Nanobody substitutions against an archaeal YkgJ family protein

The target is a YkgJ family cysteine cluster protein from Archaea. Its site spans helices, strands and loops, and mixes hydrophobic side chains with polar and charged ones.

Target sequence: MKCSRCGLCCHNTEMLLSSGDIARLEALGYNREDFMVTTVEGFHQLRNINGKCFFYNGGCSVYSSRPEGCSYYPIVLNFDRKSCLVDKECPNHHTVTKREIREKCKKLKALYREILKEVLNGHFQKYQKSVV

Starting nanobody (VHH) sequence: EVQLVESGGGLVQPGGSLTLSCAASGFISEFRRWAWYRQAPGKKRELVAGISFLGITKYMDSVKGRFTISRDNAKNSVYLQMNSLRAEDTAVYYCATRSLPFGGGRGEPGPDLWGQGTLVTVSS

Predicted complex (target, then binder):
């Protein structure tokens, strides 16, 4: 896949962040409260400001350190069908090969499994503290 | 293709109760968020109650304490128990669901799947 760095994927993004993504972005000097929001379920998601990702500045200002899920775009996970698809909103979607889909889809599934474990673990820890 | 089918609407007197049901016609992920919306004639559709995959609920202020949302993942169903009904609760009620946002695609705000609606009329 050839990325032209057009920044279209940074508009109204719903990209979830792993703990590793958050730590990497904090290591660049960003405060997590600025670049992410937390859903009611406990998922950490990139913050949009006026319909654009916090890191959008004509393109992704942290491209080399972008969240792992952003590095797989335009390949995205269809959670309901446990399969991947290519987001045709990407202008270069036609450059994605079948091999790339298979390889990145495997990594996407592993990523979202890890994110789900973090959310469920955080939920139980929060519950445990409220009981004690 | 999955469809959401609401039931349980009808005519009820003020102070009465109704239970709305919503069933999915096929496979639907347990990780979806579910909600009930309502729309009175000439008004915008508004969120009434929501429930996350962990069972965490939220309610609009005017229904809090009177309405209870619940879900049964084994039956792919969501319910809205409505008690102490008032005339202002008269509306078409819609069951709706949204997938969790994965993969960074450009998602539209709000639900991605809607039922056809069920009418609730609260009248003396």
């Amino acid at each position: 896949m050839k990325c032209s760095r057009c920044g279209l994927c940074c508009h109204n993004t719903e990209m979830l962040l792993s703990s590793g993504d958050i730590a990497r972005l904090e290591a660049l000097g960003y405060n997590r409260e600025d670049f992410m929001v937390t859903t009611v379920e406990g998922f950490h998601q990139l913050r949009n400001i006026n319909g654009k990702c916090f890191f959008y500045n004509g393109g992704c200002s942290v491209y080399s350190s972008r969240p792992e899920g952003c590095s797989y775009y335009p390949i995205v996970l269809n959670f309901d069908r446990k399969s991947c698809l290519v987001d045709k909103e990407c202008p270069n979607h036609h450059t994605v090969t079948k091999r790339e889909i298979r390889e990145k889809c495997k990594k996407l599934k592993a990523l979202y499994r890890e994110i789900l474990k973090e959310v469920l673990n955080g939920h139980f820890q929060k519950y445990q503290k409220s009981v004690v | 293709e999955v469809q959401l089918v609401e039931s349980g609407g009808g005519l009820v007197q003020p102070g009465g109760s109704l239970t709305l049901s919503c069933a999915a016609s096929g496979f639907i992920s347990e990780f979806r968020r579910w909600a009930w919306y309502r729309q009175a004639p000439g008004k915008k559709r508004e969120l009434v109650a929501g429930i996350s995959f962990l069972g965490i609920t939220k309610y609009m202020d005017s229904v809090k304490g009177r309405f209870t949302i619940s879900r049964d993942n084994a039956k792919n169903s969501v319910y809205l128990q409505m008690n102490s009904l008032r005339a202002e609760d008269t509306a078409v009620y819609y069951c709706a669901t949204r997938s969790l946002p994965f993969g960074g695609g450009r998602g539209e705000p709000g639900p991605d799947l809607w039922g056809q609606g069920t009418l609730v009329t609260v009248s003396s």

All structures and binding effects described here are computed, and none has been measured. Numbering runs sequentially along each chain and follows no antibody scheme. Each step alters the nanobody's binding loops (CDRs) and is compared with the parent sequence, meaning the best design so far.

1. What do F102Y and R106S, both in CDR3, do to the starting design? Result: The pair is predicted to diminish binding. One substitution adds a hydroxyl to a ring and the other removes a positive charge. Neither design can be placed reliably on the target, so contacts cannot explain the difference. The start remains the parent sequence.

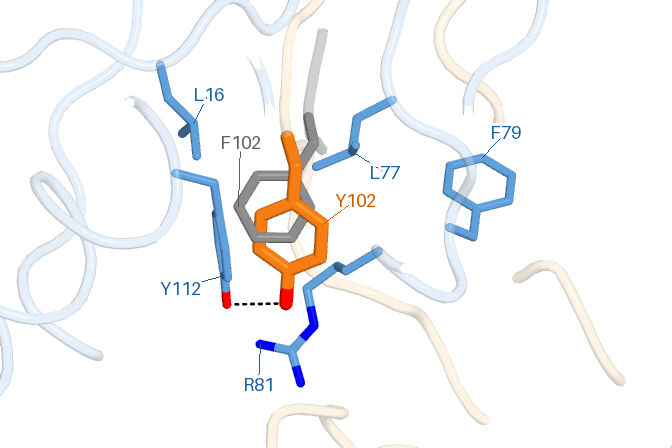
F102Y is shown with the old side chain in gray, the new one in orange, and target residues including Leu16, Phe79 and Tyr112 in blue. The close-ups each come from a single predicted structure, whose polar contacts are dashed; the text goes by what most predictions agree on, which may be fewer bonds.

2. How does the design respond to F53Y and L54N in CDR2? Result: The predicted effect is negative. Both substitutions make the loop more polar, but the binding geometry is uncertain before and after, leaving the cause open. Neither is kept.

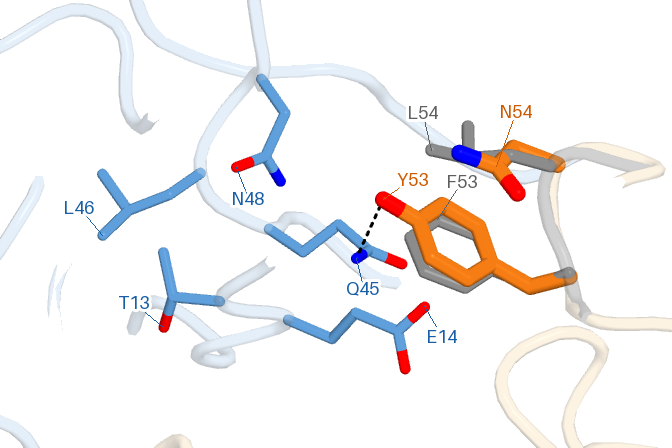
F53Y and L54N appear with target Thr13, Glu14 and Gln45, the old binder overlaid on the new pose.

3. What follows from S52T in CDR2 with G103S in CDR3? Result: The modelled interface improves, and both substitutions enter the parent sequence. The nanobody now has a credible pose, in which Thr52 rests against target Glu41 and Ser103 grazes target Val76 and Leu77. Threonine's extra methyl group may help packing, though this step cannot separate the two changes.

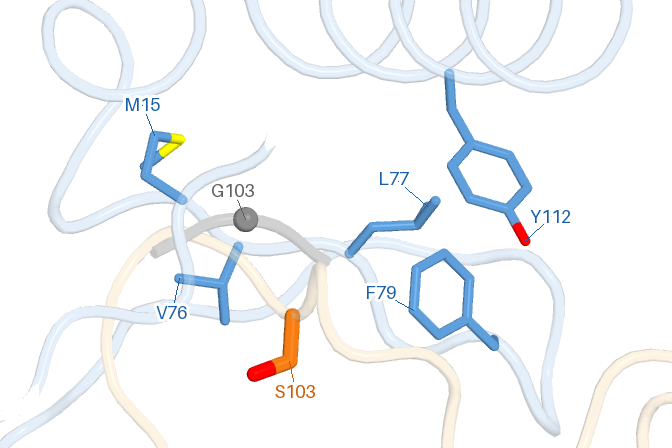
G103S is shown among target Met15, Val76 and Leu77.

4. What is the effect of F31L in CDR1 with P101F in CDR3? Result: Together they are predicted to boost binding, and both are kept. Pro101 only skims target Glu14, Leu16 and Gln45, whereas Phe101 packs against target Leu16, Phe43, Phe79 and Leu116. Leu31 preserves its predecessor's contact with target Leu116 and adds Tyr127 and Ser130. Better coverage of hydrophobic surface plausibly outweighs the contact lost between binder Leu100 and target Phe79.

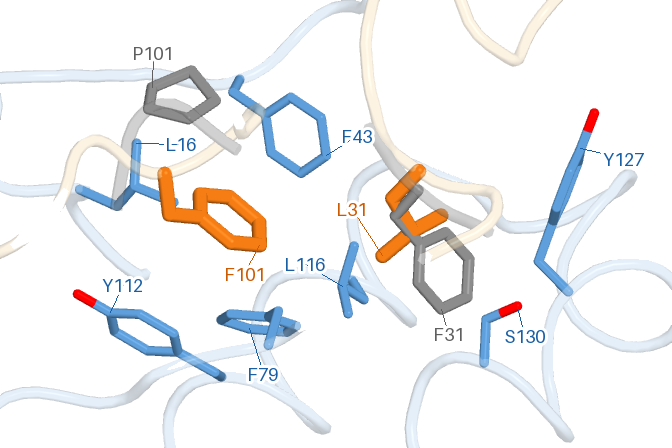
P101F and F31L appear with target Leu16, Phe43, Phe79, Leu116 and Tyr127.

5. How do I28R in CDR1 and L54K in CDR2 fare? Result: The modelled interface deteriorates sharply, and the pair is dropped. In the parent sequence, Ile28 lightly touches target Asp80, and Leu54 lies against target Glu41 and Tyr127. Positive charges might seem suited to these acidic neighbours, yet the variant has no reliable pose, so its contacts offer no explanation.

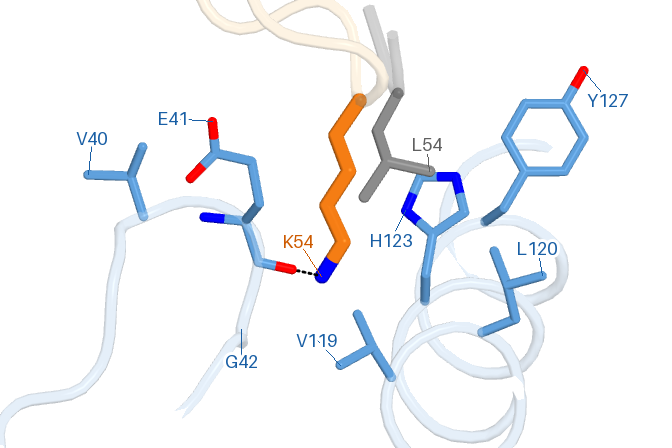
L54K is shown with target Val40, Glu41 and Tyr127.

6. What happens when CDR3 takes G105P and G107A? Result: The predicted effect is positive, and both are carried forward. The glycines make backbone hydrogen bonds, Gly105 to target Thr13 and Glu14, and Gly107 to target Asn12. Pro105 instead packs against target Cys9 and Tyr73, while Ala107 just brushes Asn12. Binder Leu100, Phe102 and Ser103 gain packing, although binder Arg106 loses its salt bridge to target Glu89. A stiffer, better packed loop may repay the lost polar contacts.

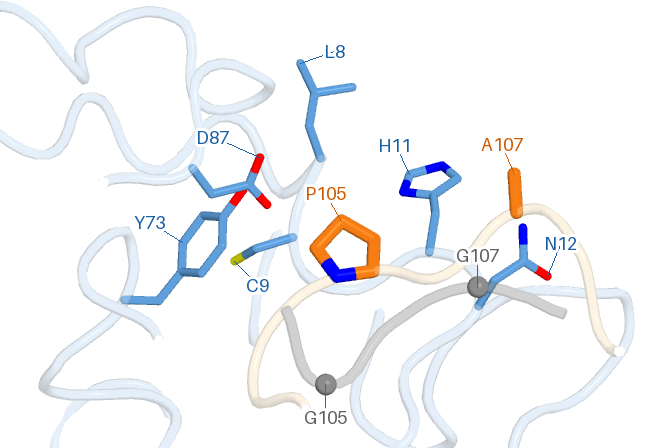
G105P and G107A appear with target Cys9, Asn12 and Tyr73, the old binder overlaid on the new pose.

7. What does S103G, a return to the starting residue in CDR3, do alone? Result: It is predicted to boost binding and joins the parent sequence. Serine's contact with target Met15 gives way to backbone hydrogen bonds from both Gly103 and Gly104 to the backbone of target Glu14. Binder Ile28 and Phe102 also gain contacts with target Asp80 and Asp87, respectively. Glycine's flexibility probably lets the two backbones align. This hints that S52T drives the gain in step 3, though the surrounding loop has since changed.

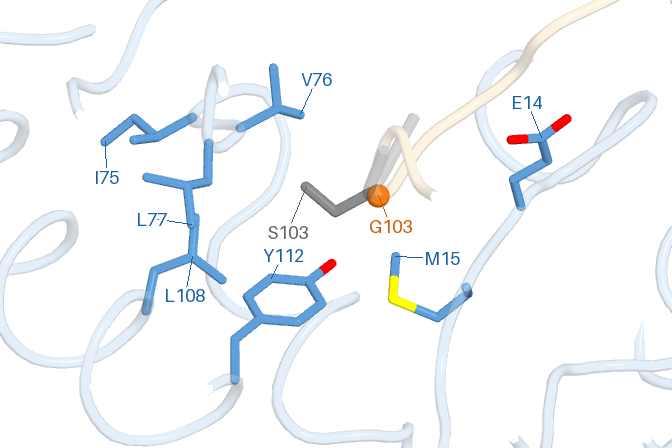
S103G is shown with target Glu14, Met15 and Val76.

8. What comes of pairing L54V in CDR2 with F101Y in CDR3? Result: The predicted effect is strongly negative, so the parent sequence stands. Val54 keeps the contact with target Glu41 and adds His123. Phe101, however, sits against target Leu16, Phe43, Phe79 and Tyr112, while Tyr101 makes only glancing contacts. Binder Phe53 also loses target Leu120 and Tyr127. The hydrophobic cluster may accommodate a hydroxyl poorly, but L54V could share the blame.

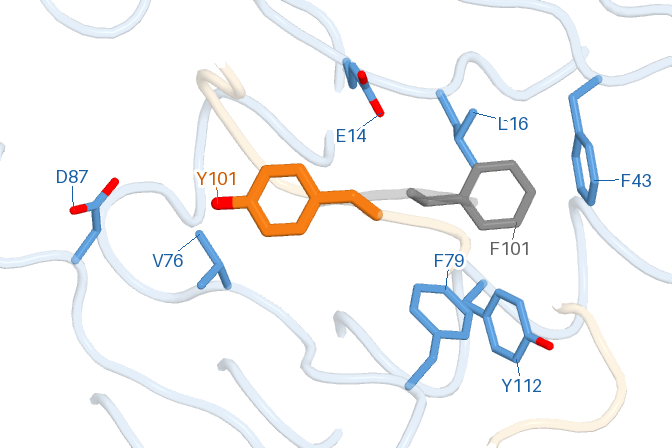
F101Y appears among target Leu16, Phe43, Phe79 and Tyr112.

9. How do S29D in CDR1 and G104L in CDR3 affect the design? Result: They are predicted to diminish binding greatly, and neither is kept. Ser29 packs against target Phe79 and makes a backbone hydrogen bond to Asp80; Asp29 instead forms a salt bridge with target Arg81. Leu104 touches target Val76 but lacks glycine's backbone bond to target Glu14. The pose shifts, and binder Arg32 loses its salt bridge to target Asp80. The new contacts apparently cannot offset disruption in both loops.

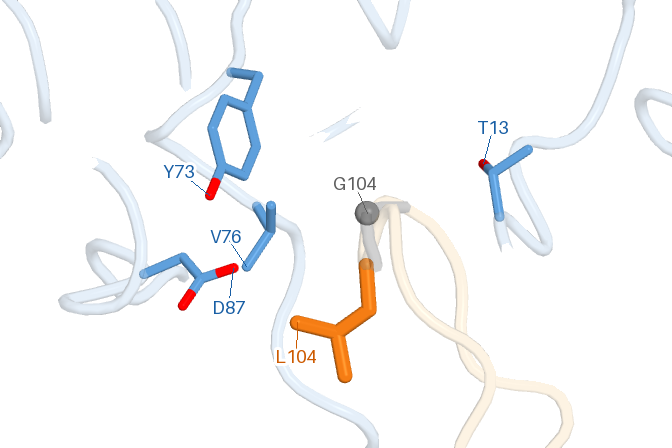
G104L is shown with target Thr13, Tyr73, Val76 and Asp87.

10. What does A107Q do in CDR3? Result: Predicted binding is essentially unchanged, and Ala107 stays. Glutamine packs against target Asn12 and hydrogen bonds to it, where alanine hardly reaches, but binder Ile56 loses contact with target Val40. These changes may cancel, or the new bond may be worth little more than the bonds to water it replaces.

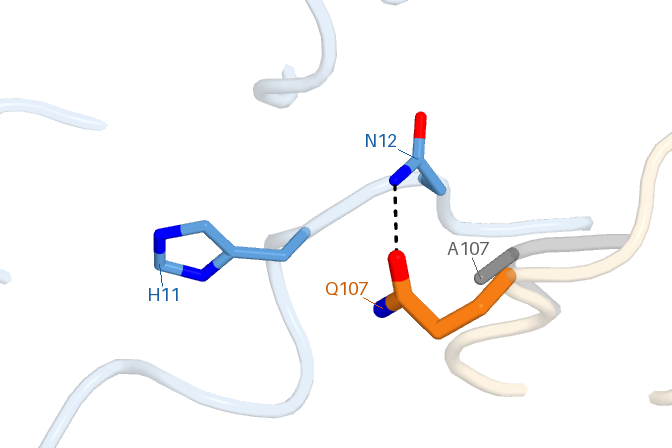
A107Q appears beside target His11 and Asn12.

11. What follows when CDR1 receives S29K and R33Y? Result: The modelled interface deteriorates severely, and both are discarded. Lysine replaces a small residue fitted against target Phe79 and Asp80, and tyrosine cannot reproduce Arg33's salt bridge to target Glu41. Crowding or lost charge pairing could be responsible, but the variant's placement is too uncertain to tell.

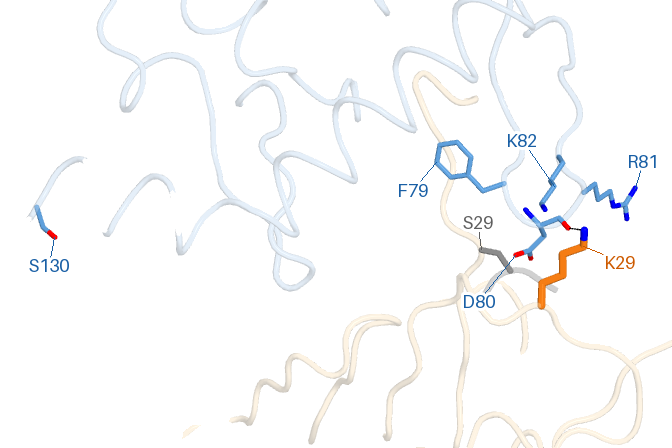
S29K is shown with target Phe79, Asp80, Arg81 and Lys82.

12. How does R106N in CDR3 compare with the parent sequence? Result: The predicted effect is negative, so arginine is retained. Both residues bond to the backbone of target Asn12 and pack against target Glu14, but asparagine offers Glu14 a neutral hydrogen bond in place of a salt bridge. With the other contacts preserved, the missing positive charge is the likely cause.

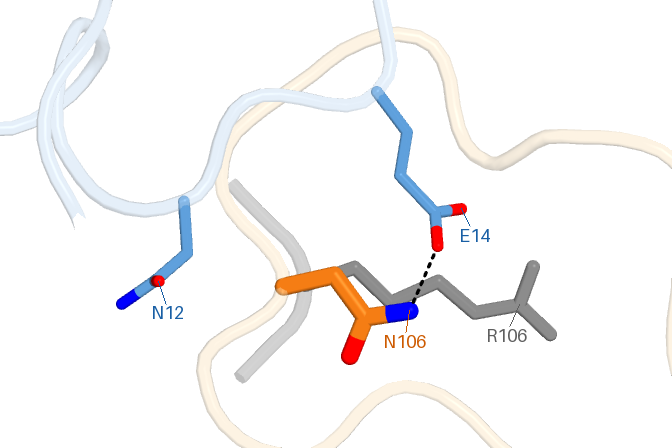
R106N appears with target Asn12 and Glu14.

13. What is the effect of F101I in CDR3? Result: This substitution is predicted to diminish binding and is not kept. Ile101 still meets target Leu16 and Phe79 but no longer reaches Phe43 or Tyr112. Elsewhere, binder Ser29 gains packing with target Asp80, and binder Phe27 loses target Lys82. Hydrophobicity alone seems insufficient, since the shorter, branched side chain spans less of the cluster than a phenyl ring.

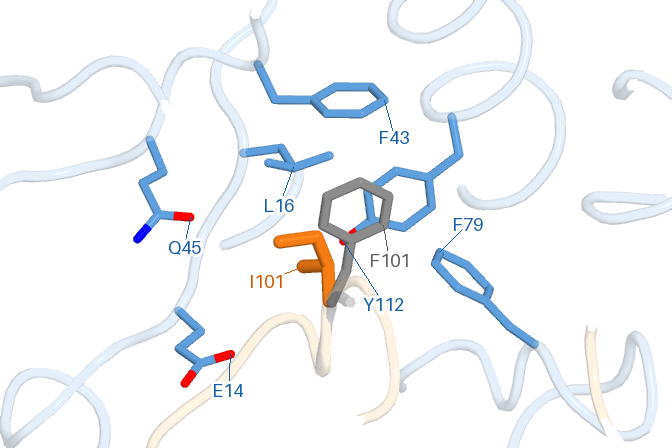
F101I is shown among target Leu16, Phe43, Phe79 and Tyr112.

14. What do T52N in CDR2 and G104R in CDR3 do together? Result: Their predicted effect is strongly negative, leaving the parent sequence unchanged. Asn52 maintains packing with target Glu41 and adds a hydrogen bond to it. Arg104 trades the backbone bond to target Glu14 for contact with Val76, the pose moves, and binder Phe53 loses its hydrogen bond to target Tyr127. The resemblance to step 9 suggests that bulk at position 104 displaces the loop, although neither step tests this alone.

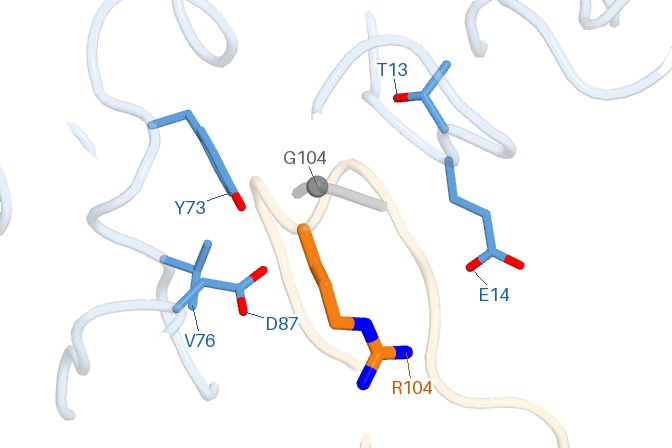
G104R appears with target Glu14, Tyr73 and Val76.

15. How does the design respond to I56V in CDR2 and P105T in CDR3? Result: The modelled interface deteriorates greatly, and neither is adopted. Valine shortens a side chain that touches target Val40, while threonine replaces the ring lying against target Cys9 and Tyr73. No dependable pose emerges to show which change matters more.

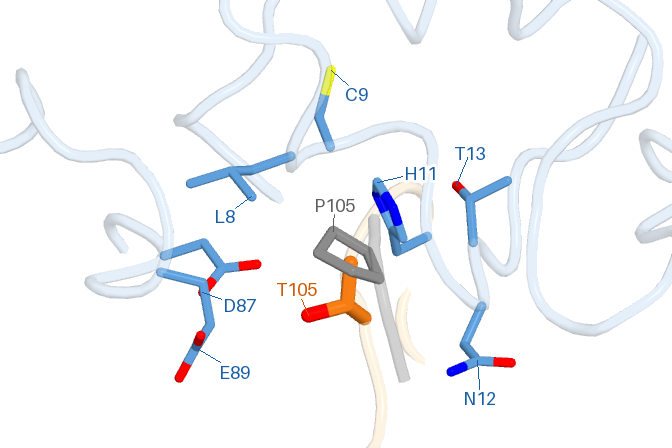
P105T is shown with target Cys9, Asp87 and Glu89.

16. What happens with P105V alone in CDR3? Result: It is predicted to diminish binding, so proline stays. Val105 keeps target Cys9, touches Glu89 and makes a backbone hydrogen bond to Asp87, but loses target Tyr73. Binder Gly103 also loses its backbone bond to target Glu14. Proline may therefore both supply packing and hold its neighbours in position.

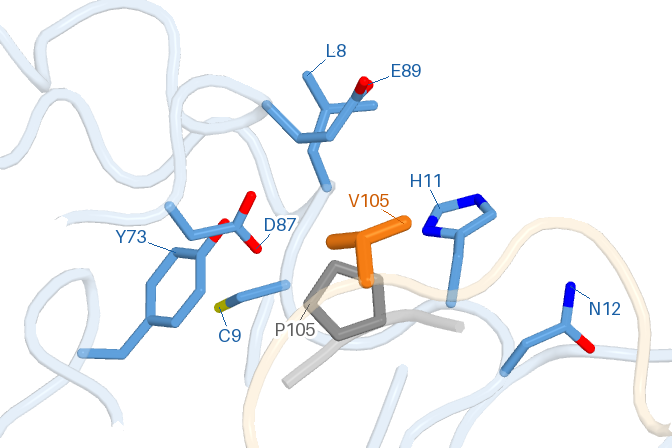
P105V appears with target Cys9, Tyr73, Asp87 and Glu89.

17. What comes of L31N in CDR1 with F101S in CDR3? Result: The predicted effect is large and negative, and both are rejected. Of Leu31's contacts with target Phe79, Tyr127 and Ser130, Asn31 retains only Phe79. Ser101 leaves the hydrophobic cluster to hydrogen bond with target Glu14, and binder Phe53 loses target Leu120 and its hydrogen bond to Tyr127. These polar replacements probably bury too little hydrophobic surface, though their separate costs are unknown.

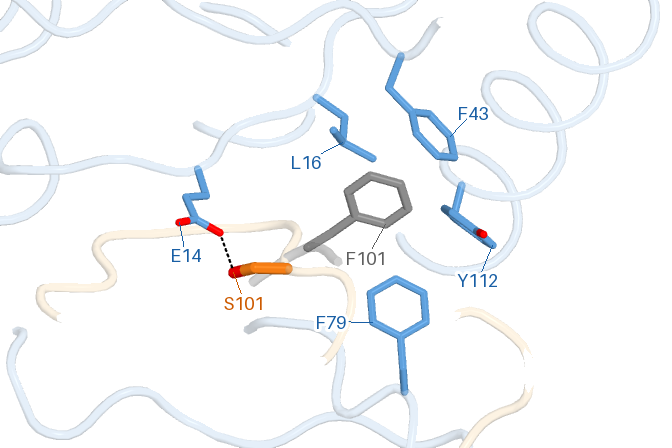
F101S is shown with target Glu14, Leu16, Phe43 and Phe79.

The best design overall comes from step 7. It carries F31L, S52T, P101F, G105P and G107A, has a confidently modelled interface, and is predicted to bind far better than the start.

Final nanobody sequence: EVQLVESGGGLVQPGGSLTLSCAASGFISELRRWAWYRQAPGKKRELVAGITFLGITKYMDSVKGRFTISRDNAKNSVYLQMNSLRAEDTAVYYCATRSLFFGGPRAEPGPDLWGQGTLVTVSS

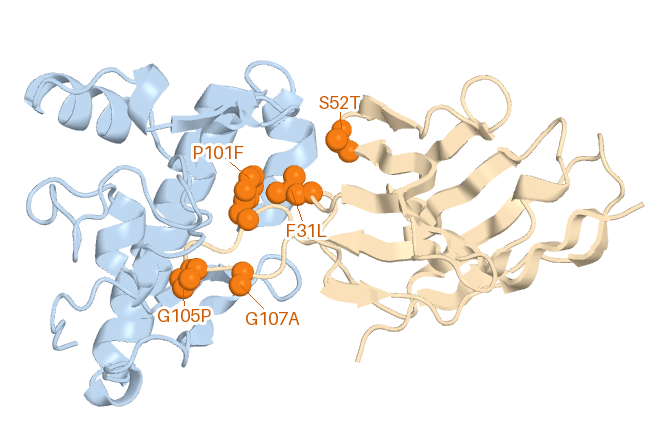
The whole final complex shows the target in pale blue and the binder in pale orange, with side chains that differ from the start as orange spheres.

The predictions favor a binder whose CDR3 combines hydrophobic packing with backbone pairing. Phenylalanine is the best residue tried at binder position 101, spanning target Leu16, Phe43, Phe79 and Tyr112. Glycines at 103 and 104 pair with the backbone of target Glu14, proline at 105 meets target Cys9 and Tyr73, and arginine at 106 supplies a positive charge for Glu14. Position 107 accepts alanine or glutamine about equally.

In the other loops, where the evidence comes from paired substitutions, the favored design has a small serine at 29 and a hydrophobic leucine at 31 against target Phe79. Binder Arg32 and Arg33 form salt bridges with target Asp80 and Glu41, respectively. Binder Thr52, Phe53, Leu54 and Ile56 cover the surface around target Val40 and Glu41, with Phe53 reaching target Leu120 and Tyr127.

The predictions argue against smaller or more polar residues at binder position 101, serine at 103, and removing Pro105 or the charge at 106. More tentatively, they disfavor bulk at 104, charge at 29, and polar residues at 31 or 54. An added hydrogen bond or salt bridge is not expected to help when it comes at the cost of the existing hydrophobic packing and backbone pairing.